The target is ribose-5-phosphate isomerase A from Bacillota: MLCLKNGLEVLPTSDISHISIAFDGCDEVDEQFCALKSAGGIHTKEKLIAQMAEEYILLIDTTKLVQSLTFKHPVVLEVLEDAFSYVEKRIRELGGKVVARTSAAKDGMTISDNGHLLLDAYFQNVNDVIALETSLKGIAGVIETSLFTNVVTKIIISDDQDIKIMSKK

The starting antibody Fv, with its heavy chain (HC) and light chain (LC) each numbered sequentially: VH: EVQLVESGGGLVQPGGSLRLSCAASGFTVRYFAMSWVRQAPGKGLEWVSLISLSGETYYADSVKGRFIISRDNSKNTLYLQMNSLRAEDTAVYYCARIEGPFSMDVWGQGTTVTVSS VL: DIQLTQSPSFLSASVGDRVTITCRASQGDKNFLAWYQQKPGKAPKLLIYGTDKLQSGVPSRFSGSGSGTEFKLTISSLQPEDFATYYCQQMSWDYGITFGQGTRLEIK

In silico complex, binder last:
Amino acid sequence: MLCLKNGLEVLPTSDISHISIAFDGCDEVDEQFCALKSAGGIHTKEKLIAQMAEEYILLIDTTKLVQSLTFKHPVVLEVLEDAFSYVEKRIRELGGKVVARTSAAKDGMTISDNGHLLLDAYFQNVNDVIALETSLKGIAGVIETSLFTNVVTKIIISDDQDIKIMSKK
Amino acid sequence: EVQLVESGGGLVQPGGSLRLSCAASGFTVRYFAMSWVRQAPGKGLEWVSLISLSGETYYADSVKGRFIISRDNSKNTLYLQMNSLRAEDTAVYYCARIEGPFSMDVWGQGTTVTVSS
Amino acid sequence: DIQLTQSPSFLSASVGDRVTITCRASQGDKNFLAWYQQKPGKAPKLLIYGTDKLQSGVPSRFSGSGSGTEFKLTISSLQPEDFATYYCQQMSWDYGITFGQGTRLEIK
């Protein structure tokens, strides 16, 4: 609606396979261009868009850039309901703690826009972020994680004084 | 709307047993870690037990081997079986729901257990 | 196991004062801290979760801060209804839960 009002064309995601540039935020991004996103619960669509994009650029303030991901925020997983107990077990075996996410929704469980469970997984010590994402995506019933390891191409960082641009080589 | 209601407290002799119940409404206990916390008269909060999403159980050292936490998902109810009760188990017992990041966002009103000869 | 020590154990203050309660953990790495308010005869009420996040329905005069082993609950302008006992709480990665011993806040 707003885009059409301002003369912009709106295309369904299902009708496209390539995007020149996409902008997004995150909860944390490290100097290896790995990002963690925890809010919103729409990371499946966000990661799809990031993979279609030639450039996927994070717009952040200085508080979001870290040397290495701290995991003070959870990794969010979109999960088939039938796999709930299995996914929880597998995450626990990886050293994680899972909680079911609640929202304003009744009866407790948060359901994604795609009709699947959203689980928050907290990790204490993560030595290899890429290996963690690979392991999580390998669990049957996990549709997608909010851990973005191979898609960020640029980080634009602002504070009150300066803008800094970091590009992945 | 979201509510926890404990029951089953009472007076019991040392060495006796008691089962506490915690009925949940407004959410499904199956999908949450749940905990029991107690408070002795005039004292602070003391964690007792936890049951995880997958049904694994954890206990404070002071109750390990004597108390059993469980849940019945079909009744949406959490239980605490208390065996070999001692005078120092005298307390108000609360059930609580755990939500990330690992805090107790919903508490019941508590049920009183008194262990006295 | 994590031990939580609160200071002070007892605090007397006037309406309008800024009040700070400290919680010190025996271990500091990546543990999440919560703060609870308990009024006499009532169940505890969650105020702060994740160290610094305000629970829904809690007045904005409450705030949490800290990192490592030291955490603080601050009430920016004390109100008469804030008379209560306050507890900090952490869950260890072994799923053990620890509460601080409590801080009783009385209003002068």

All structures here are computer models, and their effects on binding were predicted, not measured.

## Mutant 1: HC S54K

HC S54K was predicted to be strongly deleterious, so the starting design remained the template. In CDR-H2, Ser54 had hydrogen-bonded to Glu88 and Arg92 on a target helix. The mutant could not be placed reliably, but a long, positive lysine plausibly fits poorly beside Arg92.

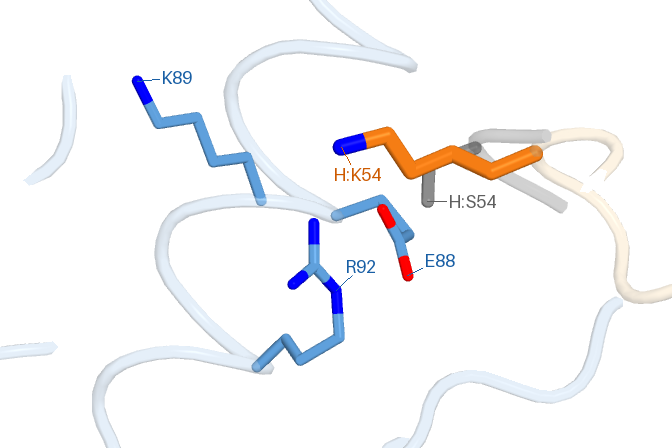
HC S54K near target Glu88, Lys89 and Arg92, with the old side chain gray, the new one orange and target residues blue. Dashes in these pictures mark polar contacts in a single prediction; some don't hold up in repeat predictions, and the text doesn't count them.

## Mutant 2: HC G26Y/T28I

The CDR-H1 pair HC G26Y/T28I was predicted to be neutral and was not kept. Gly26 had grazed target Asp107 and Gly108, and tyrosine merely brushed Lys106. Ile28 lost the backbone hydrogen bond between Thr28 and target Asp107, suggesting that this bond was dispensable.

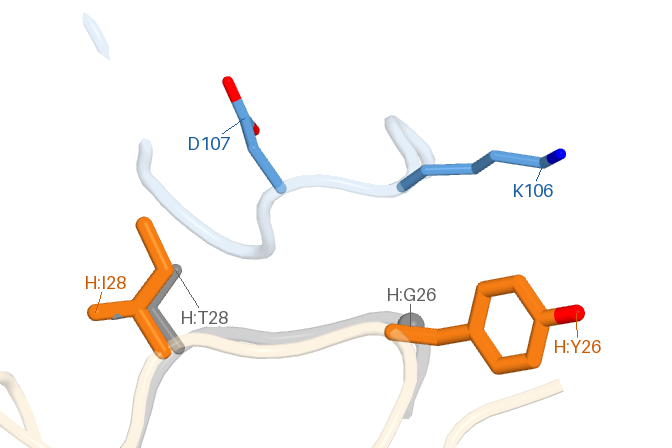
HC G26Y/T28I near target Lys106 and Asp107.

## Mutant 3: HC T28R/S52T

Computed binding went up with HC T28R/S52T, which became the template. Arg28 kept the backbone bond to target Asp107 and also lay against that acidic loop residue. In CDR-H2, Thr52 lightly touched target Glu88, whereas serine had made no consistent contact, and neighboring HC Leu53 traded target Val99 for Glu88. Either mutation could have supplied the gain.

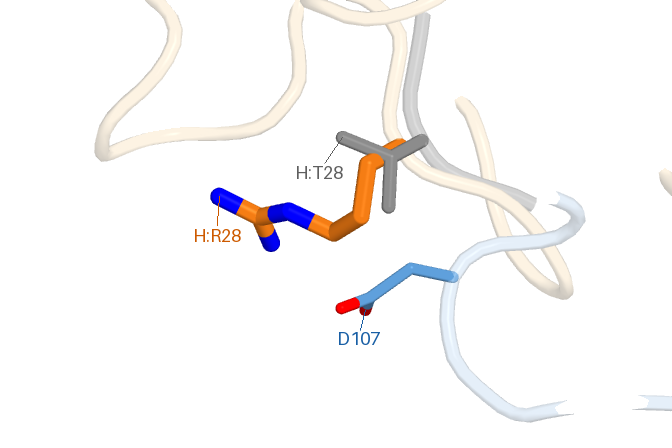
HC T28R beside target Asp107.

## Mutant 4: LC F32Q

The calculation disfavored LC F32Q, and the template stood. Phe32, in CDR-L1, had rested against Tyr122 on a target strand. Glutamine instead hydrogen-bonded to the backbone of target Lys72, apparently a poor exchange for contact between aromatic rings.

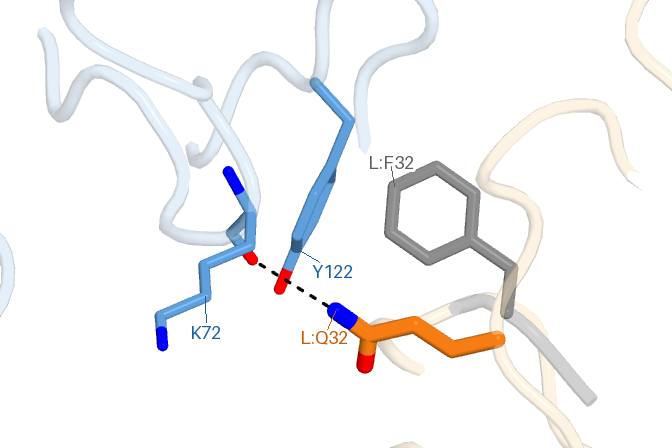
LC F32Q with target Lys72 and Tyr122.

## Mutant 5: HC F32E

HC F32E was predicted to destabilize the complex and was dropped. This CDR-H1 phenylalanine had pressed against Thr102 in a target loop. Glutamate scarcely reached it, and HC Glu99 lost its own close fit there. The spot seems to suit a broad nonpolar group better than a carboxylate, which is costly to shield from water.

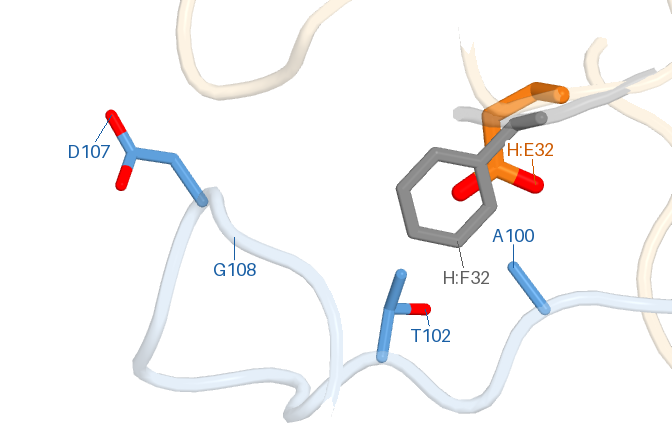
HC F32E among target Ala100, Thr102, Asp107 and Gly108.

## Mutant 6: HC L53D

With HC L53D, computed binding went down, leaving the template unchanged. Leu53 had nestled against Phe84 and Glu88 on the target helix. The mutant docked differently, with Asp53 hydrogen-bonded to target His73 and close to the like-charged Asp27. Aspartate probably suited neither the nonpolar ring nor the acid at the original site.

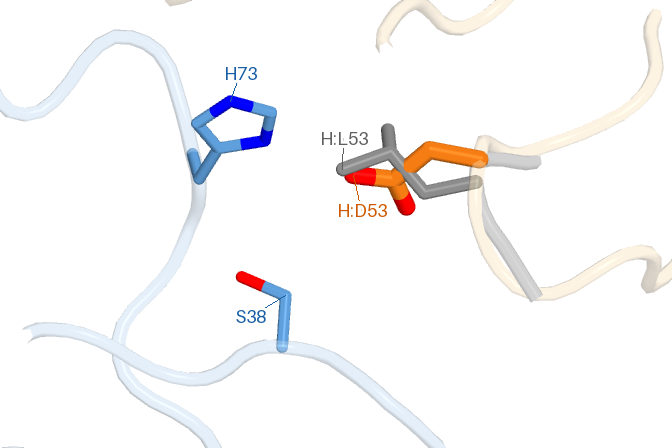
HC L53D near target Ser38 and His73, with the old binder laid onto the new pose.

## Mutant 7: HC P101S/F102S

HC P101S/F102S was predicted to be very harmful and was discarded. In CDR-H3, Pro101 had contacted target Tyr122, while Phe102 lay across the strand residues Lys97, Val99 and Tyr122. No dependable model of the complex emerged. Small polar serines would leave that surface uncovered, although the two mutations' shares could not be separated.

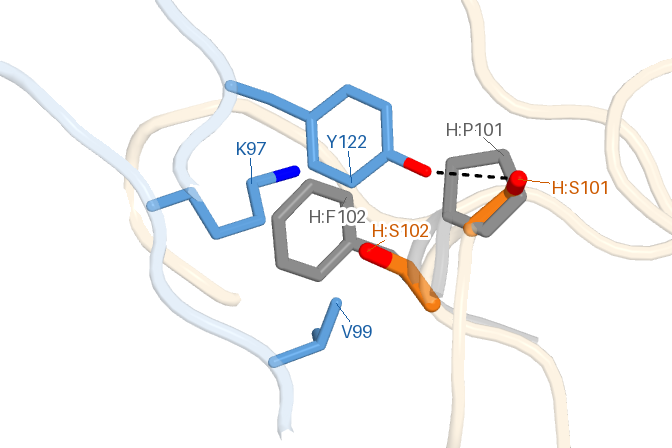
HC P101S/F102S with target Lys97, Val99 and Tyr122.

## Mutant 8: HC R28N/E56A

HC R28N/E56A was predicted to be harmless but no help, so the template kept Arg28 and Glu56. Asn28 preserved both the backbone bond and the close contact with target Asp107. In CDR-H2, Ala56 only skimmed target Arg92, against which glutamate had leaned. Unless opposing effects canceled, neither charge was essential.

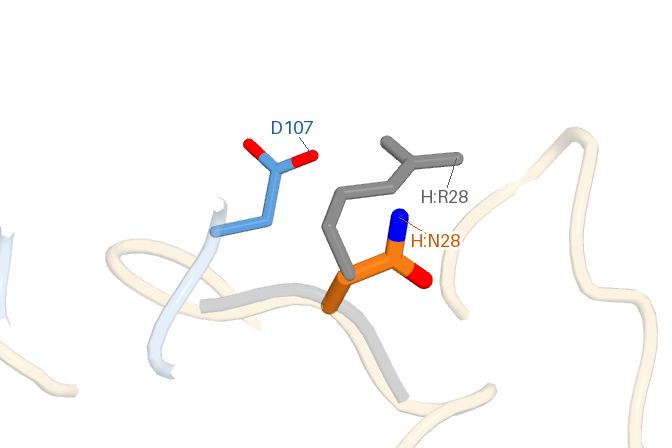
HC R28N beside target Asp107.

## Mutant 9: HC P101G

The calculation favored HC P101G, and it joined the template. Proline's contact with target Tyr122 gave way to a hydrogen bond from the glycine backbone. Elsewhere, HC Arg28 formed a salt bridge with target Asp107, and HC Phe32 reached target Ala100 and Met109. HC Phe102 lost Tyr122, and LC Lys30 lost its bonds to the target backbone.

Glycine is flexible and has the backbone NH that proline lacks, which may have let the loop settle better. Since proline was replaceable, suspicion for mutant 7 shifted toward F102S, though serine need not behave like glycine.

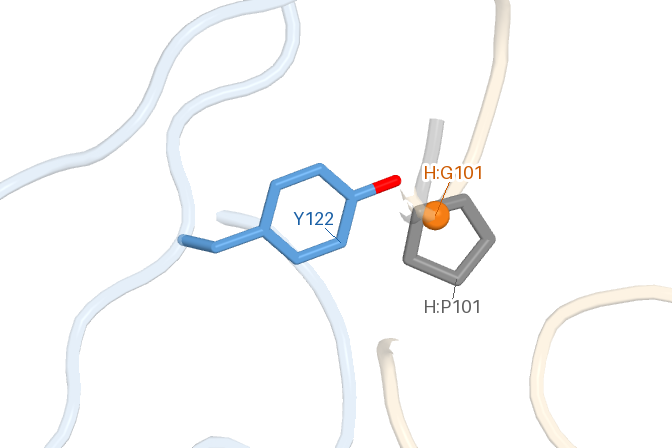
HC P101G beside target Tyr122.

## Mutant 10: HC Y31D, LC K53S

HC Y31D/LC K53S was predicted to be deleterious and was not adopted. In CDR-H1, Tyr31 had hydrogen-bonded to target Glu81 and contacted Phe84, Asp107 and Met109. Aspartate instead formed a salt bridge and a backbone bond with target Arg101, as the binder shifted and HC Arg28 lost its bridge to Asp107.

In CDR-L2, Ser53 gave up only a faint contact with target His73. The missing tyrosine therefore seems the likelier cause, though it was not tested alone.

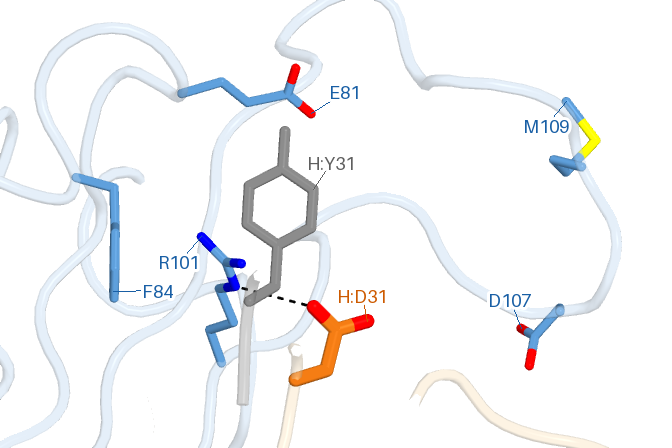
HC Y31D among target Glu81, Phe84, Arg101, Asp107 and Met109.

## Mutant 11: HC A33N

Computed binding went down with HC A33N, so alanine stayed. Ala33, in CDR-H1, had no lasting target contact, whereas asparagine hydrogen-bonded to the backbone of target Val98. Other contacts rearranged, with losses including the HC Arg28 salt bridge and the contact of HC Leu53 with target Val99. The larger side chain may have disturbed its neighbors more than its bond repaid.

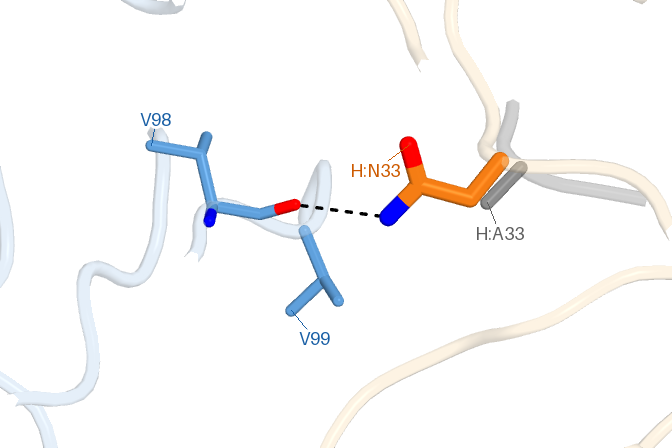
HC A33N near target Val98 and Val99.

## Mutant 12: LC F32L

LC F32L was predicted to destabilize the complex severely and was set aside. Leucine still lay against target Tyr122, but adjacent LC Asn31 lost its contacts with target Phe71, Lys72 and Tyr122. With gains elsewhere, the contacts do not fully explain so large a drop. Taken with F32Q, the result suggests that this position needs a flat ring, and that hydrophobicity alone is insufficient.

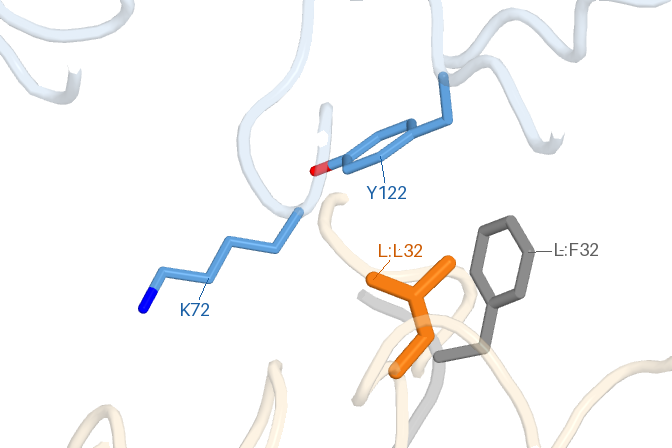
LC F32L with target Lys72 and Tyr122.

## Mutant 13: LC N31R/I97Y

LC N31R/I97Y was predicted to be beneficial and became the template. In CDR-L1, Asn31 had hydrogen-bonded to the backbone of target Phe71 and His73. The longer arginine kept the contacts with target Lys72 and Tyr122, but bonded instead to Gln124 and the Phe123 backbone. HC Phe102 regained Tyr122, while CDR-H2 lost several contacts, including the bond from Ser54 to target Glu88.

Neither isoleucine nor tyrosine at position 97, in CDR-L3, engaged the target consistently. Arg31 offers the more direct explanation, but an indirect effect of Tyr97 remains possible.

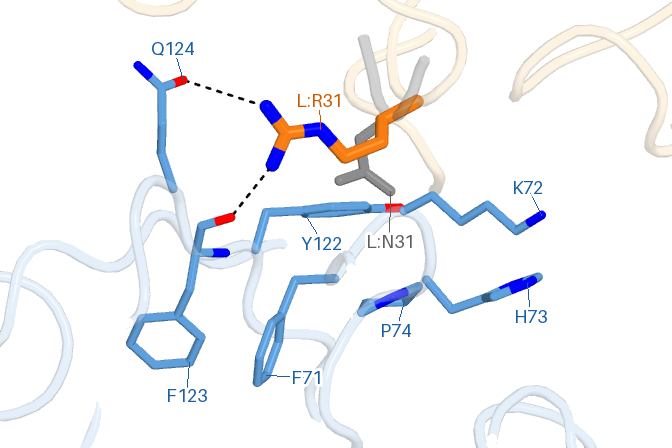
LC N31R among target Phe71, Lys72, His73, Pro74, Tyr122, Phe123 and Gln124.

## Mutant 14: HC Y31E/F102L

The calculation strongly disfavored HC Y31E/F102L, and the template was retained. The mutations removed the ring contacting target Glu81, Phe84 and Met109, along with the ring covering Lys97, Val99 and Tyr122. No trustworthy binding arrangement was found. Glutamate might repel Glu81 and leucine might cover too little surface, but neither was isolated.

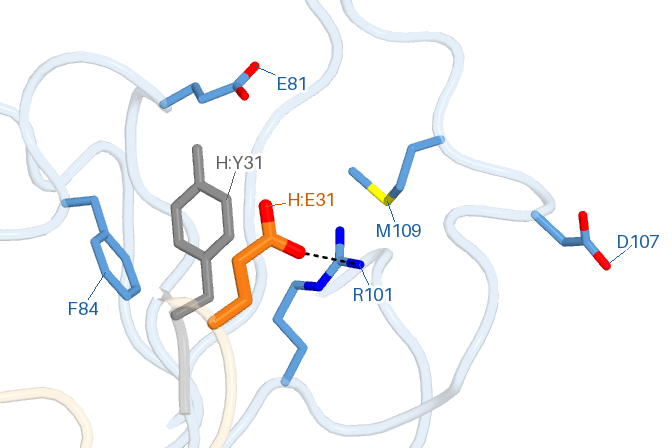
HC Y31E among target Glu81, Phe84, Arg101, Asp107 and Met109.

## The final design

Mutant 13 was the best overall, carrying HC T28R/S52T/P101G and LC N31R/I97Y. Its predicted binding was far better than that of the starting design, and its interface was modeled with moderate confidence.

Its sequence: VH: EVQLVESGGGLVQPGGSLRLSCAASGFRVRYFAMSWVRQAPGKGLEWVSLITLSGETYYADSVKGRFIISRDNSKNTLYLQMNSLRAEDTAVYYCARIEGGFSMDVWGQGTTVTVSS VL: DIQLTQSPSFLSASVGDRVTITCRASQGDKRFLAWYQQKPGKAPKLLIYGTDKLQSGVPSRFSGSGSGTEFKLTISSLQPEDFATYYCQQMSWDYGYTFGQGTRLEIK

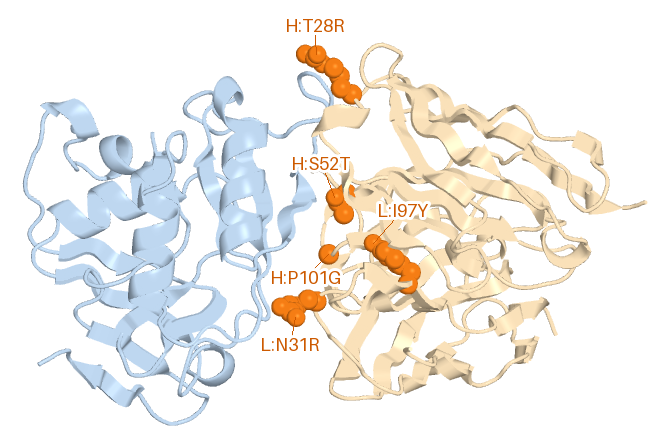
The final complex, with the target pale blue, the binder pale orange and side chains that differ from the start as orange spheres.

## What this target wants

The predictions favor aromatic side chains at the main contacts: LC Phe32 on target Tyr122, and HC Phe32 on Ala100, Thr102 and Met109. HC Tyr31 at target Glu81 and Phe84, and HC Phe102 across Lys97, Val99 and Tyr122, also appear important, although they were changed only in pairs. LC Trp93 and Tyr95, both against target Lys97, and HC Glu99, bonded to target Thr102, were never varied.

Around these, the calculation favors nonpolar leucine at HC 53, small residues at HC 33 and 54, and glycine at HC 101. Arginines at LC 31 and HC 28 belonged to favored pairs, though HC 28 appeared tolerant of other side chains.

The predictions argue against acids at HC 31, 32 and 53, lysine at HC 54, and giving up an aromatic contact merely to gain a hydrogen bond or salt bridge.